Student: The target is the bacterial cell division protein ZapB: MNGLSGMEKFSHLEDKIYLTIELVKKLREENERLEGEVSRLRTELSQAAAGDGGGEKVNELLGEREAIQAKVEAMLDALAEIDPEIAAAVAG

The starting binder is a nanobody: EVQLVESGGGLVQPGRSLTLSCAASGFTISTAIMGWYRQAPGKQRELVAAIVFKVPVYADSVKGRFTISRDNAKNSIYLQMNSLRPEDTALYYCAAQKDFTSLDYWGQGTQVTVSS

Predicted starting complex, target first:
């Protein structure tokens, strides 16, 4: 009887695991897109004299990539505390 | 104190559209996993859509019909629901998840009823 609060917490666990897995996949895809954009912009910068907006845009995209990577790592760390086998599979 | 306040629910006819809003206070949503869940009578609460940064995910049952969005300046998320069906009838909750080890934050819910 004294497990109802714990039962309510566990009622969301499967949803949290699936959401985490799906979001990690999508965030990694976005990181790959951002890396491609950074590579493209760096190529354009090397073919032109050091241009203003291009270097600032590269820094902006690297910041977005760093934030996404940090979130992915935090999500995987949290998942490993609950289900290490799934966390290892997603970390891949 | 964290609060999530949903609004925009109502009674609509099948095929119509509705927009739900969720205003967050007591924290900044910019890096949180924000989501919409729904619970129909006699059923378990289920995920509808979630978003972190610019990246959304959707339940299969709503893909192509519902769109989640985030406005960091208003500290709010939205759910655009198009082509509504009777099976979308439920109490819709806004939720925020910072990580697995923290308590989730939930709103009180806004009712959506799709009926002829």

Where do they meet?

Tutor: On a helical surface. Numbering each chain sequentially, without an antibody scheme, the binder's CDR2 loop covers target Leu23, Leu27 and Lys71, while CDR3 reaches target Lys16, Ile17, Ala78 and Ile82. All structures and binding outcomes here are computed predictions, not measurements. Each mutant is compared with the parent, the best design so far.

Student: Should I prioritize p.Phe100Val when choosing which binders to make?

Tutor: Yes, predicted binding rises, and this becomes the parent. In CDR3, valine retains phenylalanine's backbone hydrogen bond to target Lys16 and much of its packing, though not against Thr20 or Leu79. Neighboring binder residues gain contacts with target Lys71, Ala78 and Ile82, so a compact side chain may let the loop settle better.

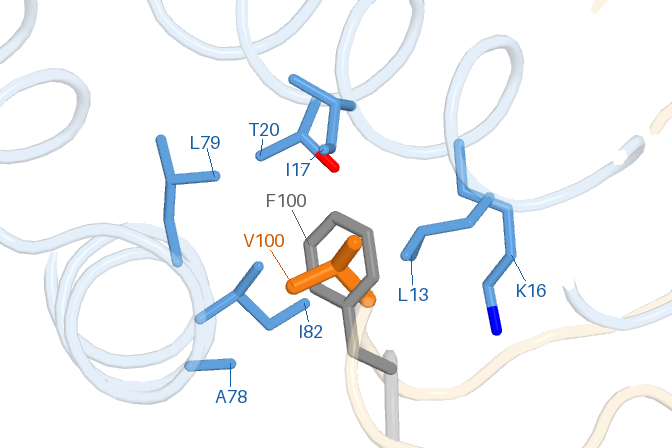
The p.Phe100Val site, with the old side chain gray, the new one orange, and target residues including Lys16, Ile17 and Ile82 blue. Here and below, any dashes link polar atoms that lie close in one sampled model; only those that persist from model to model count as bonds in the text.

Student: What would you anticipate from p.Phe53Glu?

Tutor: A steep decline in predicted binding. Phe53 in CDR2 lies against target Leu27, Ala67, Ile68 and Lys71. The mutant cannot be placed reliably, but burying a charge in that largely nonpolar patch is probably costly.

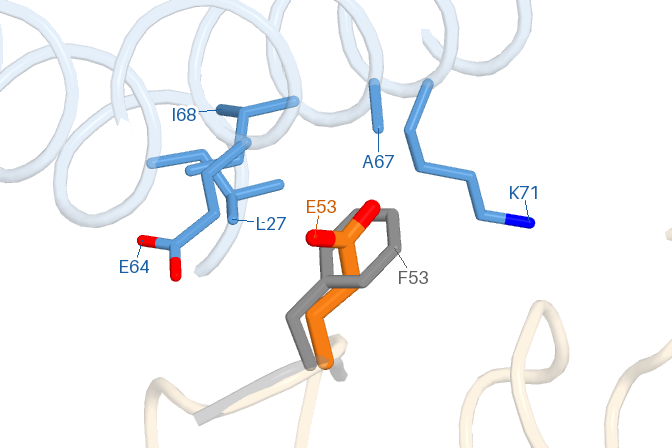
The p.Phe53Glu mutation overlaid on the parent's pose, near target Leu27, Ile68 and Lys71.

Student: Would you keep p.Thr31Glu or drop it?

Tutor: Drop it; modelled binding suffers badly. Thr31 in CDR1 makes a backbone hydrogen bond to target Lys71, which glutamate could in principle also make. With no dependable structure for the mutant, the contacts leave this loss unexplained.

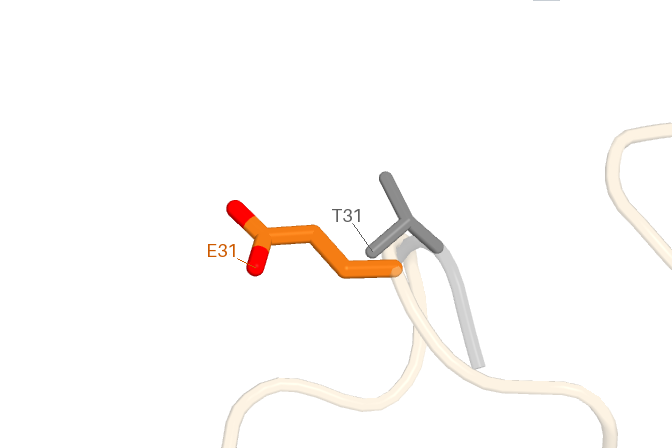
The p.Thr31Glu mutation overlaid on the parent's pose, with no target residue near enough to draw.

Student: Does p.Val52Leu deserve priority?

Tutor: Yes, computed binding improves, and the mutation is carried forward. This CDR2 position still touches target Leu23, Leu27 and Lys71, and now reaches Met75. The longer side chain seems to fill the hydrophobic space more fully.

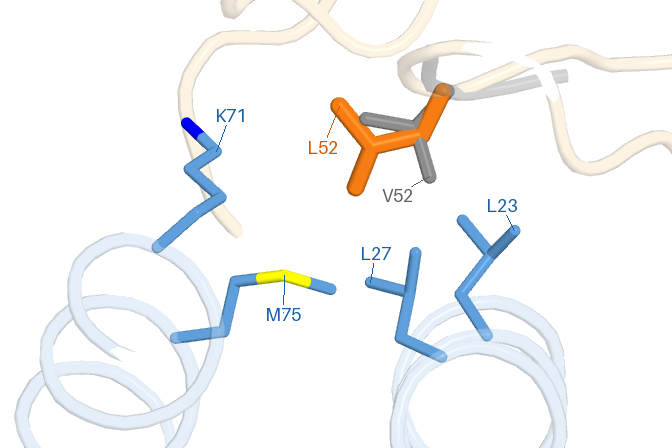
The p.Val52Leu site among target Leu23, Leu27, Lys71 and Met75.

Student: What do you expect from p.Phe53Ile + p.Val100Leu?

Tutor: A large predicted decline. Ile53 holds target Ile68 but gives up Ala67 and Lys71. Leu100 adds target Thr20, yet its loop neighbors lose contact with target Ala78 and Glu81. Either mutation could be responsible, or both.

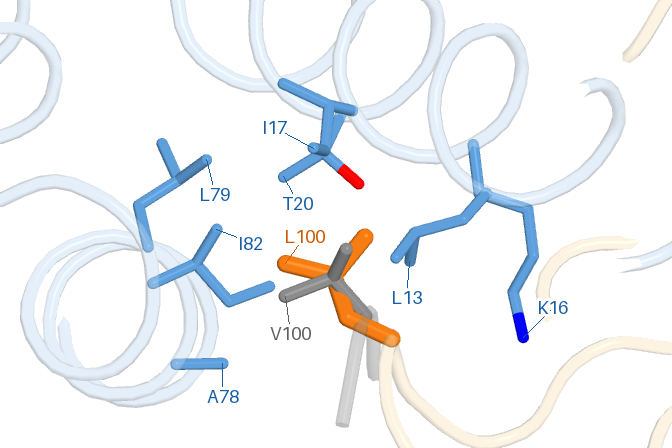
The p.Val100Leu site beside target Lys16, Thr20 and Ile82.

Student: Is p.Ile33Tyr + p.Val55Thr one to keep or drop?

Tutor: Drop it; expected binding is far weaker. In the parent, Ile33 of CDR1 touches target Leu23, and Val55 of CDR2 rests on target Lys26, Leu27 and Glu30. Added bulk at one or polarity at the other might interfere, but the mutant's placement is uncertain and the effects cannot be separated.

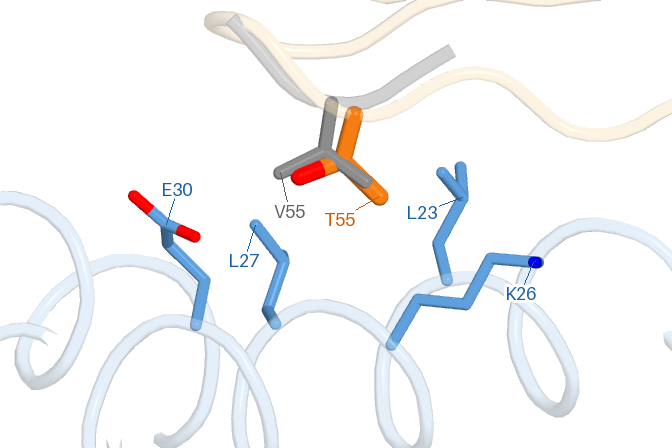
The p.Val55Thr site near target Lys26, Leu27 and Glu30.

Student: Should I put p.Thr101Trp high on my list?

Tutor: No, predicted binding falls. Thr101 in CDR3 meets target Ala78, Glu81 and Ile82. Tryptophan leaves Glu81, reaches target Lys16 and Ile17, and hydrogen-bonds to Ala78's backbone. However, binder Val100 loses its backbone bond to target Lys16, suggesting that the ring fits at its neighbors' expense.

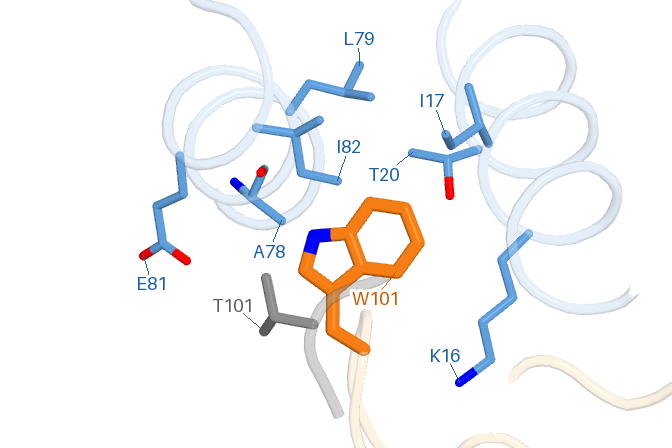
The p.Thr101Trp site with target Lys16, Ile17, Ala78 and Ile82.

Student: How would p.Asp99Trp affect binding?

Tutor: I'd expect a sharp decline. Asp99 in CDR3 touches target Ala78, and tryptophan also spreads onto Lys16, Ile17 and Ile82. That apparently crowds the loop: binder Gln97 and Val100 stop packing against target Lys16, and binder Lys98 loses its backbone bond to target Lys71.

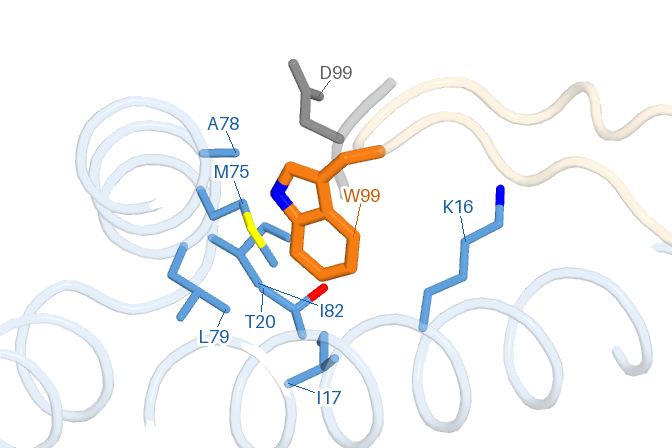
The p.Asp99Trp site with target Lys16, Ile17, Ala78 and Ile82.

Student: Would you keep or drop p.Gln97Trp + p.Thr101Lys?

Tutor: Keep it as the new parent; modelled binding improves. In CDR3, Gln97 touches only target Lys16, whereas tryptophan also covers His12 and Leu19. Lys101 preserves threonine's packing and adds a salt bridge to target Glu81. Binder framework Tyr37 also gains hydrogen bonds to target His12 and Asp15. Both broader packing and charge pairing may contribute.

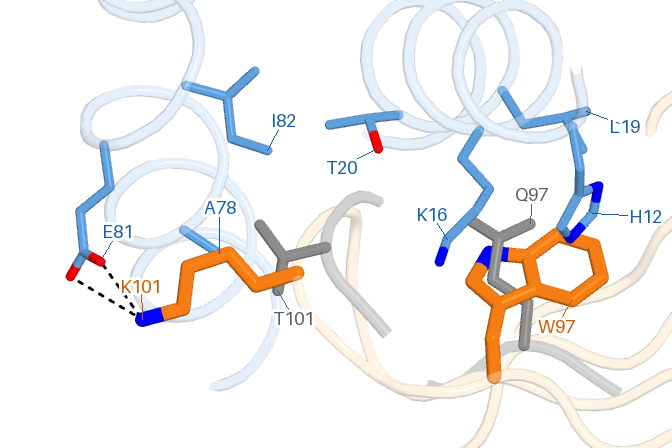
The p.Gln97Trp + p.Thr101Lys sites with target His12, Lys16, Leu19 and Glu81.

Student: Should I prioritize p.Phe53Leu?

Tutor: No, computed binding falls. Leucine retains target Ile68 but loses Leu27, Ala67 and Lys71. Being hydrophobic is apparently not enough to replace the broad phenyl ring.

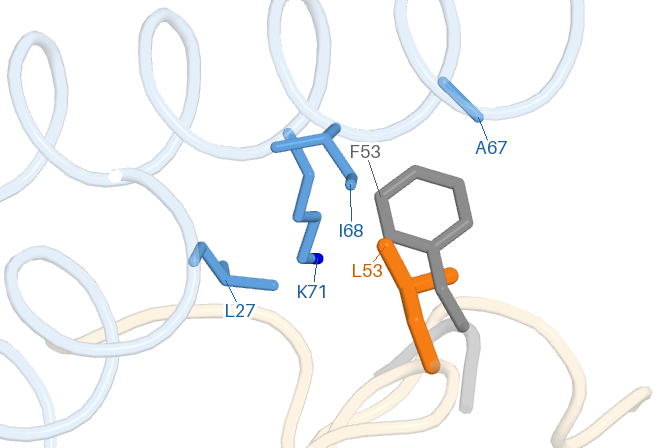
The p.Phe53Leu site facing target Leu27, Ala67, Ile68 and Lys71.

Student: What outcome would you anticipate for p.Phe53Tyr + p.Ser102Met?

Tutor: A major decline in predicted binding. Tyr53 loses target Leu27 and Ala67, while Met102 in CDR3 retains serine's backbone bond to target Lys16. Binder Asp99 loses its own bond to that lysine. The added hydroxyl may suit the nonpolar patch poorly, though methionine could share the blame.

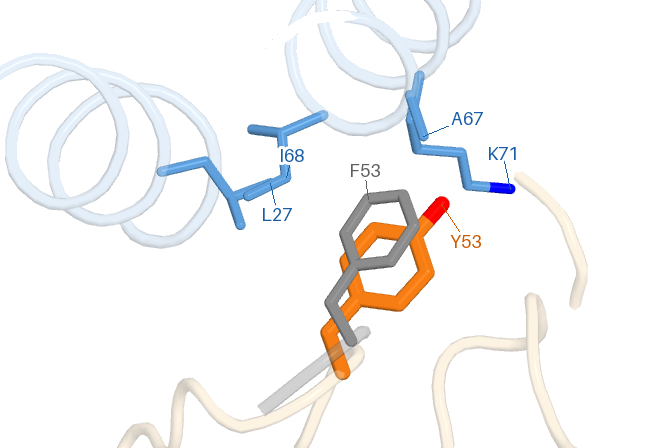
The p.Phe53Tyr site facing target Leu27, Ala67, Ile68 and Lys71.

Student: Would you keep p.Val100Leu on its own?

Tutor: Drop it; expected binding suffers. Leucine loses valine's contact with target Ala78, and both it and binder Asp99 lose their backbone bonds to target Lys16. As with phenylalanine, something larger than valine seems to seat the loop less well.

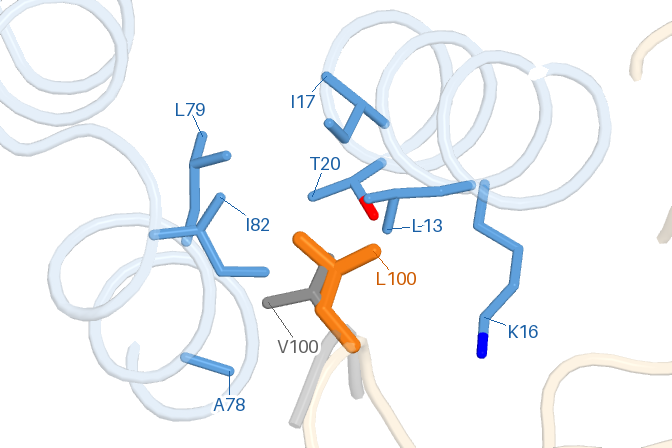
The p.Val100Leu site beside target Lys16, Ile17 and Ala78.

Student: Is p.Lys98Tyr worth prioritizing?

Tutor: There's no particular reason to; predicted binding is about the same, so the parent stays. This CDR3 position bonds to target Lys71 through its backbone, which either residue can supply.

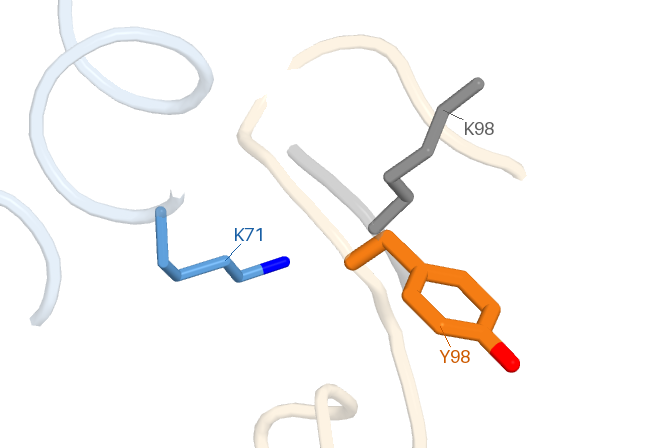
The p.Lys98Tyr site next to target Lys71.

Student: What would you expect of p.Leu52Ile + p.Asp104Leu?

Tutor: A large decline in modelled binding. Ile52 no longer reaches target Met75. In CDR3, Leu104 still touches target His12 but forfeits aspartate's hydrogen bond to it and the salt bridge with target Lys16. Binder Tyr37 loses its hydrogen bonds too. The polar losses look costly, though neither mutation is isolated.

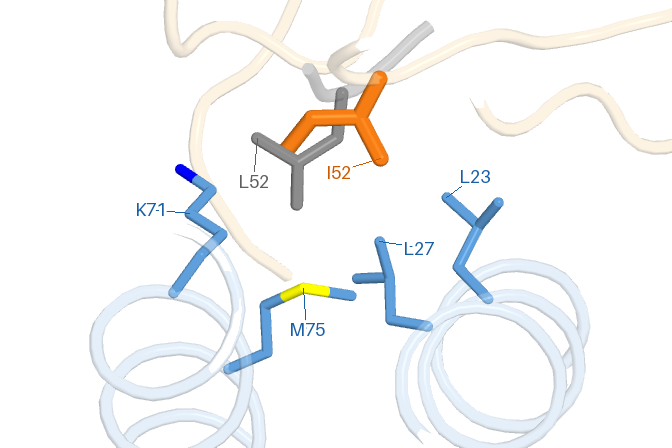
The p.Leu52Ile site among target Leu23, Leu27, Lys71 and Met75.

Student: Keep or drop p.Lys101Trp?

Tutor: Drop it; computed binding weakens. Tryptophan touches the same residues and hydrogen-bonds to target Glu81 and the backbone of Ala78. But the salt bridge goes, and binder Val100 loses target Leu79. The new bonds apparently don't compensate.

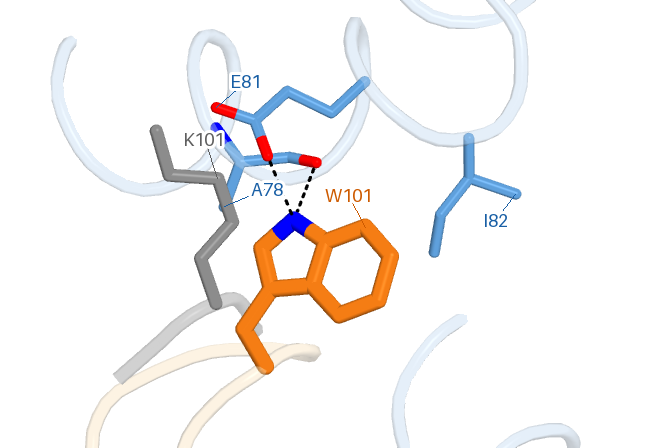
The p.Lys101Trp site with target Ala78, Glu81 and Ile82.

Student: Should p.Ile33Pro be a priority?

Tutor: No, predicted binding falls steeply. Isoleucine sits against target Leu23, whereas proline only grazes Leu23 and Lys71. The binder shifts, losing contacts with target His12, Asp15 and Lys16, perhaps because proline constrains the CDR1 backbone.

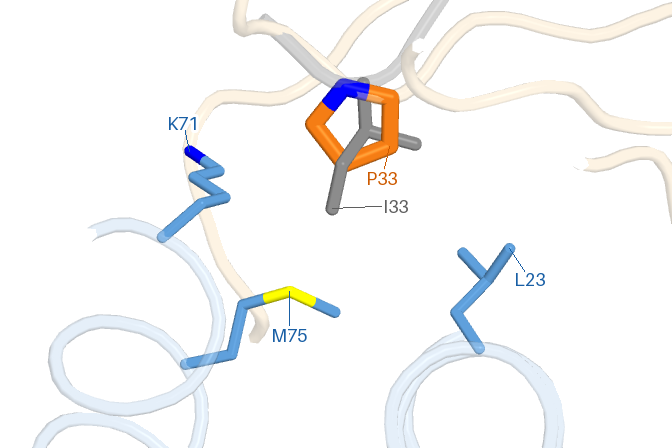
The p.Ile33Pro site near target Leu23, Lys71 and Met75.

Student: What would you anticipate from p.Asp99Leu?

Tutor: A severe predicted decline. Leucine keeps target Ala78 and adds Ala74 and Met75, but loses the backbone bond to target Lys16. Binder Tyr37 loses its hydrogen bonds, and binder Phe53 leaves target Leu27. As with tryptophan here, extra local packing seems to disturb the wider interface.

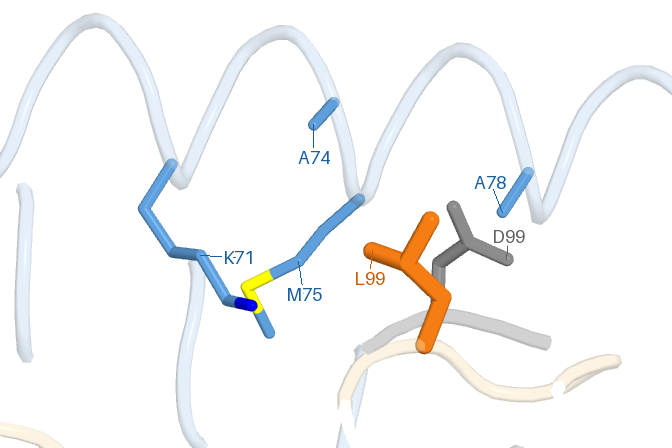
The p.Asp99Leu site beside target Ala74, Met75 and Ala78.

Student: Which design comes out best overall?

Tutor: The one carrying p.Val52Leu + p.Gln97Trp + p.Phe100Val + p.Thr101Lys. It is predicted to bind far better than the start, with a confidently modelled interface. Its sequence is: EVQLVESGGGLVQPGRSLTLSCAASGFTISTAIMGWYRQAPGKQRELVAAILFKVPVYADSVKGRFTISRDNAKNSIYLQMNSLRPEDTALYYCAAWKDVKSLDYWGQGTQVTVSS

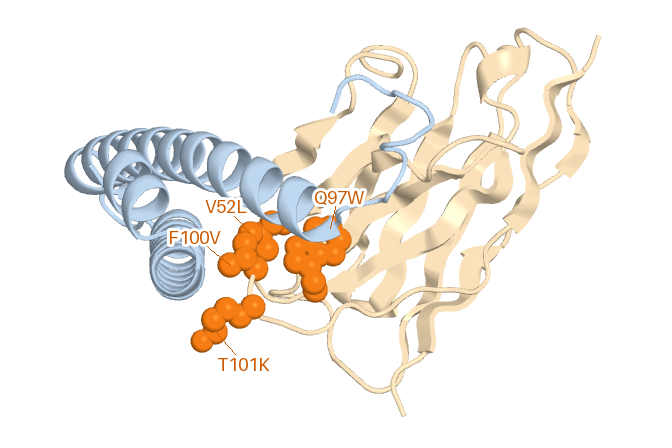
The whole final complex, with the target pale blue, the binder pale orange, and side chains that differ from the start as orange spheres.

Student: So what does this target want from a binder?

Tutor: The predictions favor closely fitted hydrophobic side chains over target Leu23, Leu27, Ile68 and Met75. On the binder, that means Ile33, the reach of Leu52 and the plain aromatic ring of Phe53. In CDR3, they favor a compact Val100 and, taken together, a broad Trp97 over target His12 and Leu19 with a positive Lys101 facing target Glu81.

They also favor preserving the polar network around target Lys16, formed by binder Asp104's charge and the backbones of Asp99, Val100 and Ser102. Binder position 98 tolerates tyrosine. Avoid glutamate at binder positions 31 and 53, proline at 33, large hydrophobic residues at 99 and 100, and tryptophan at 101. At this site, a side chain that touches more of the target can still lower predicted binding when its neighbors lose their hold.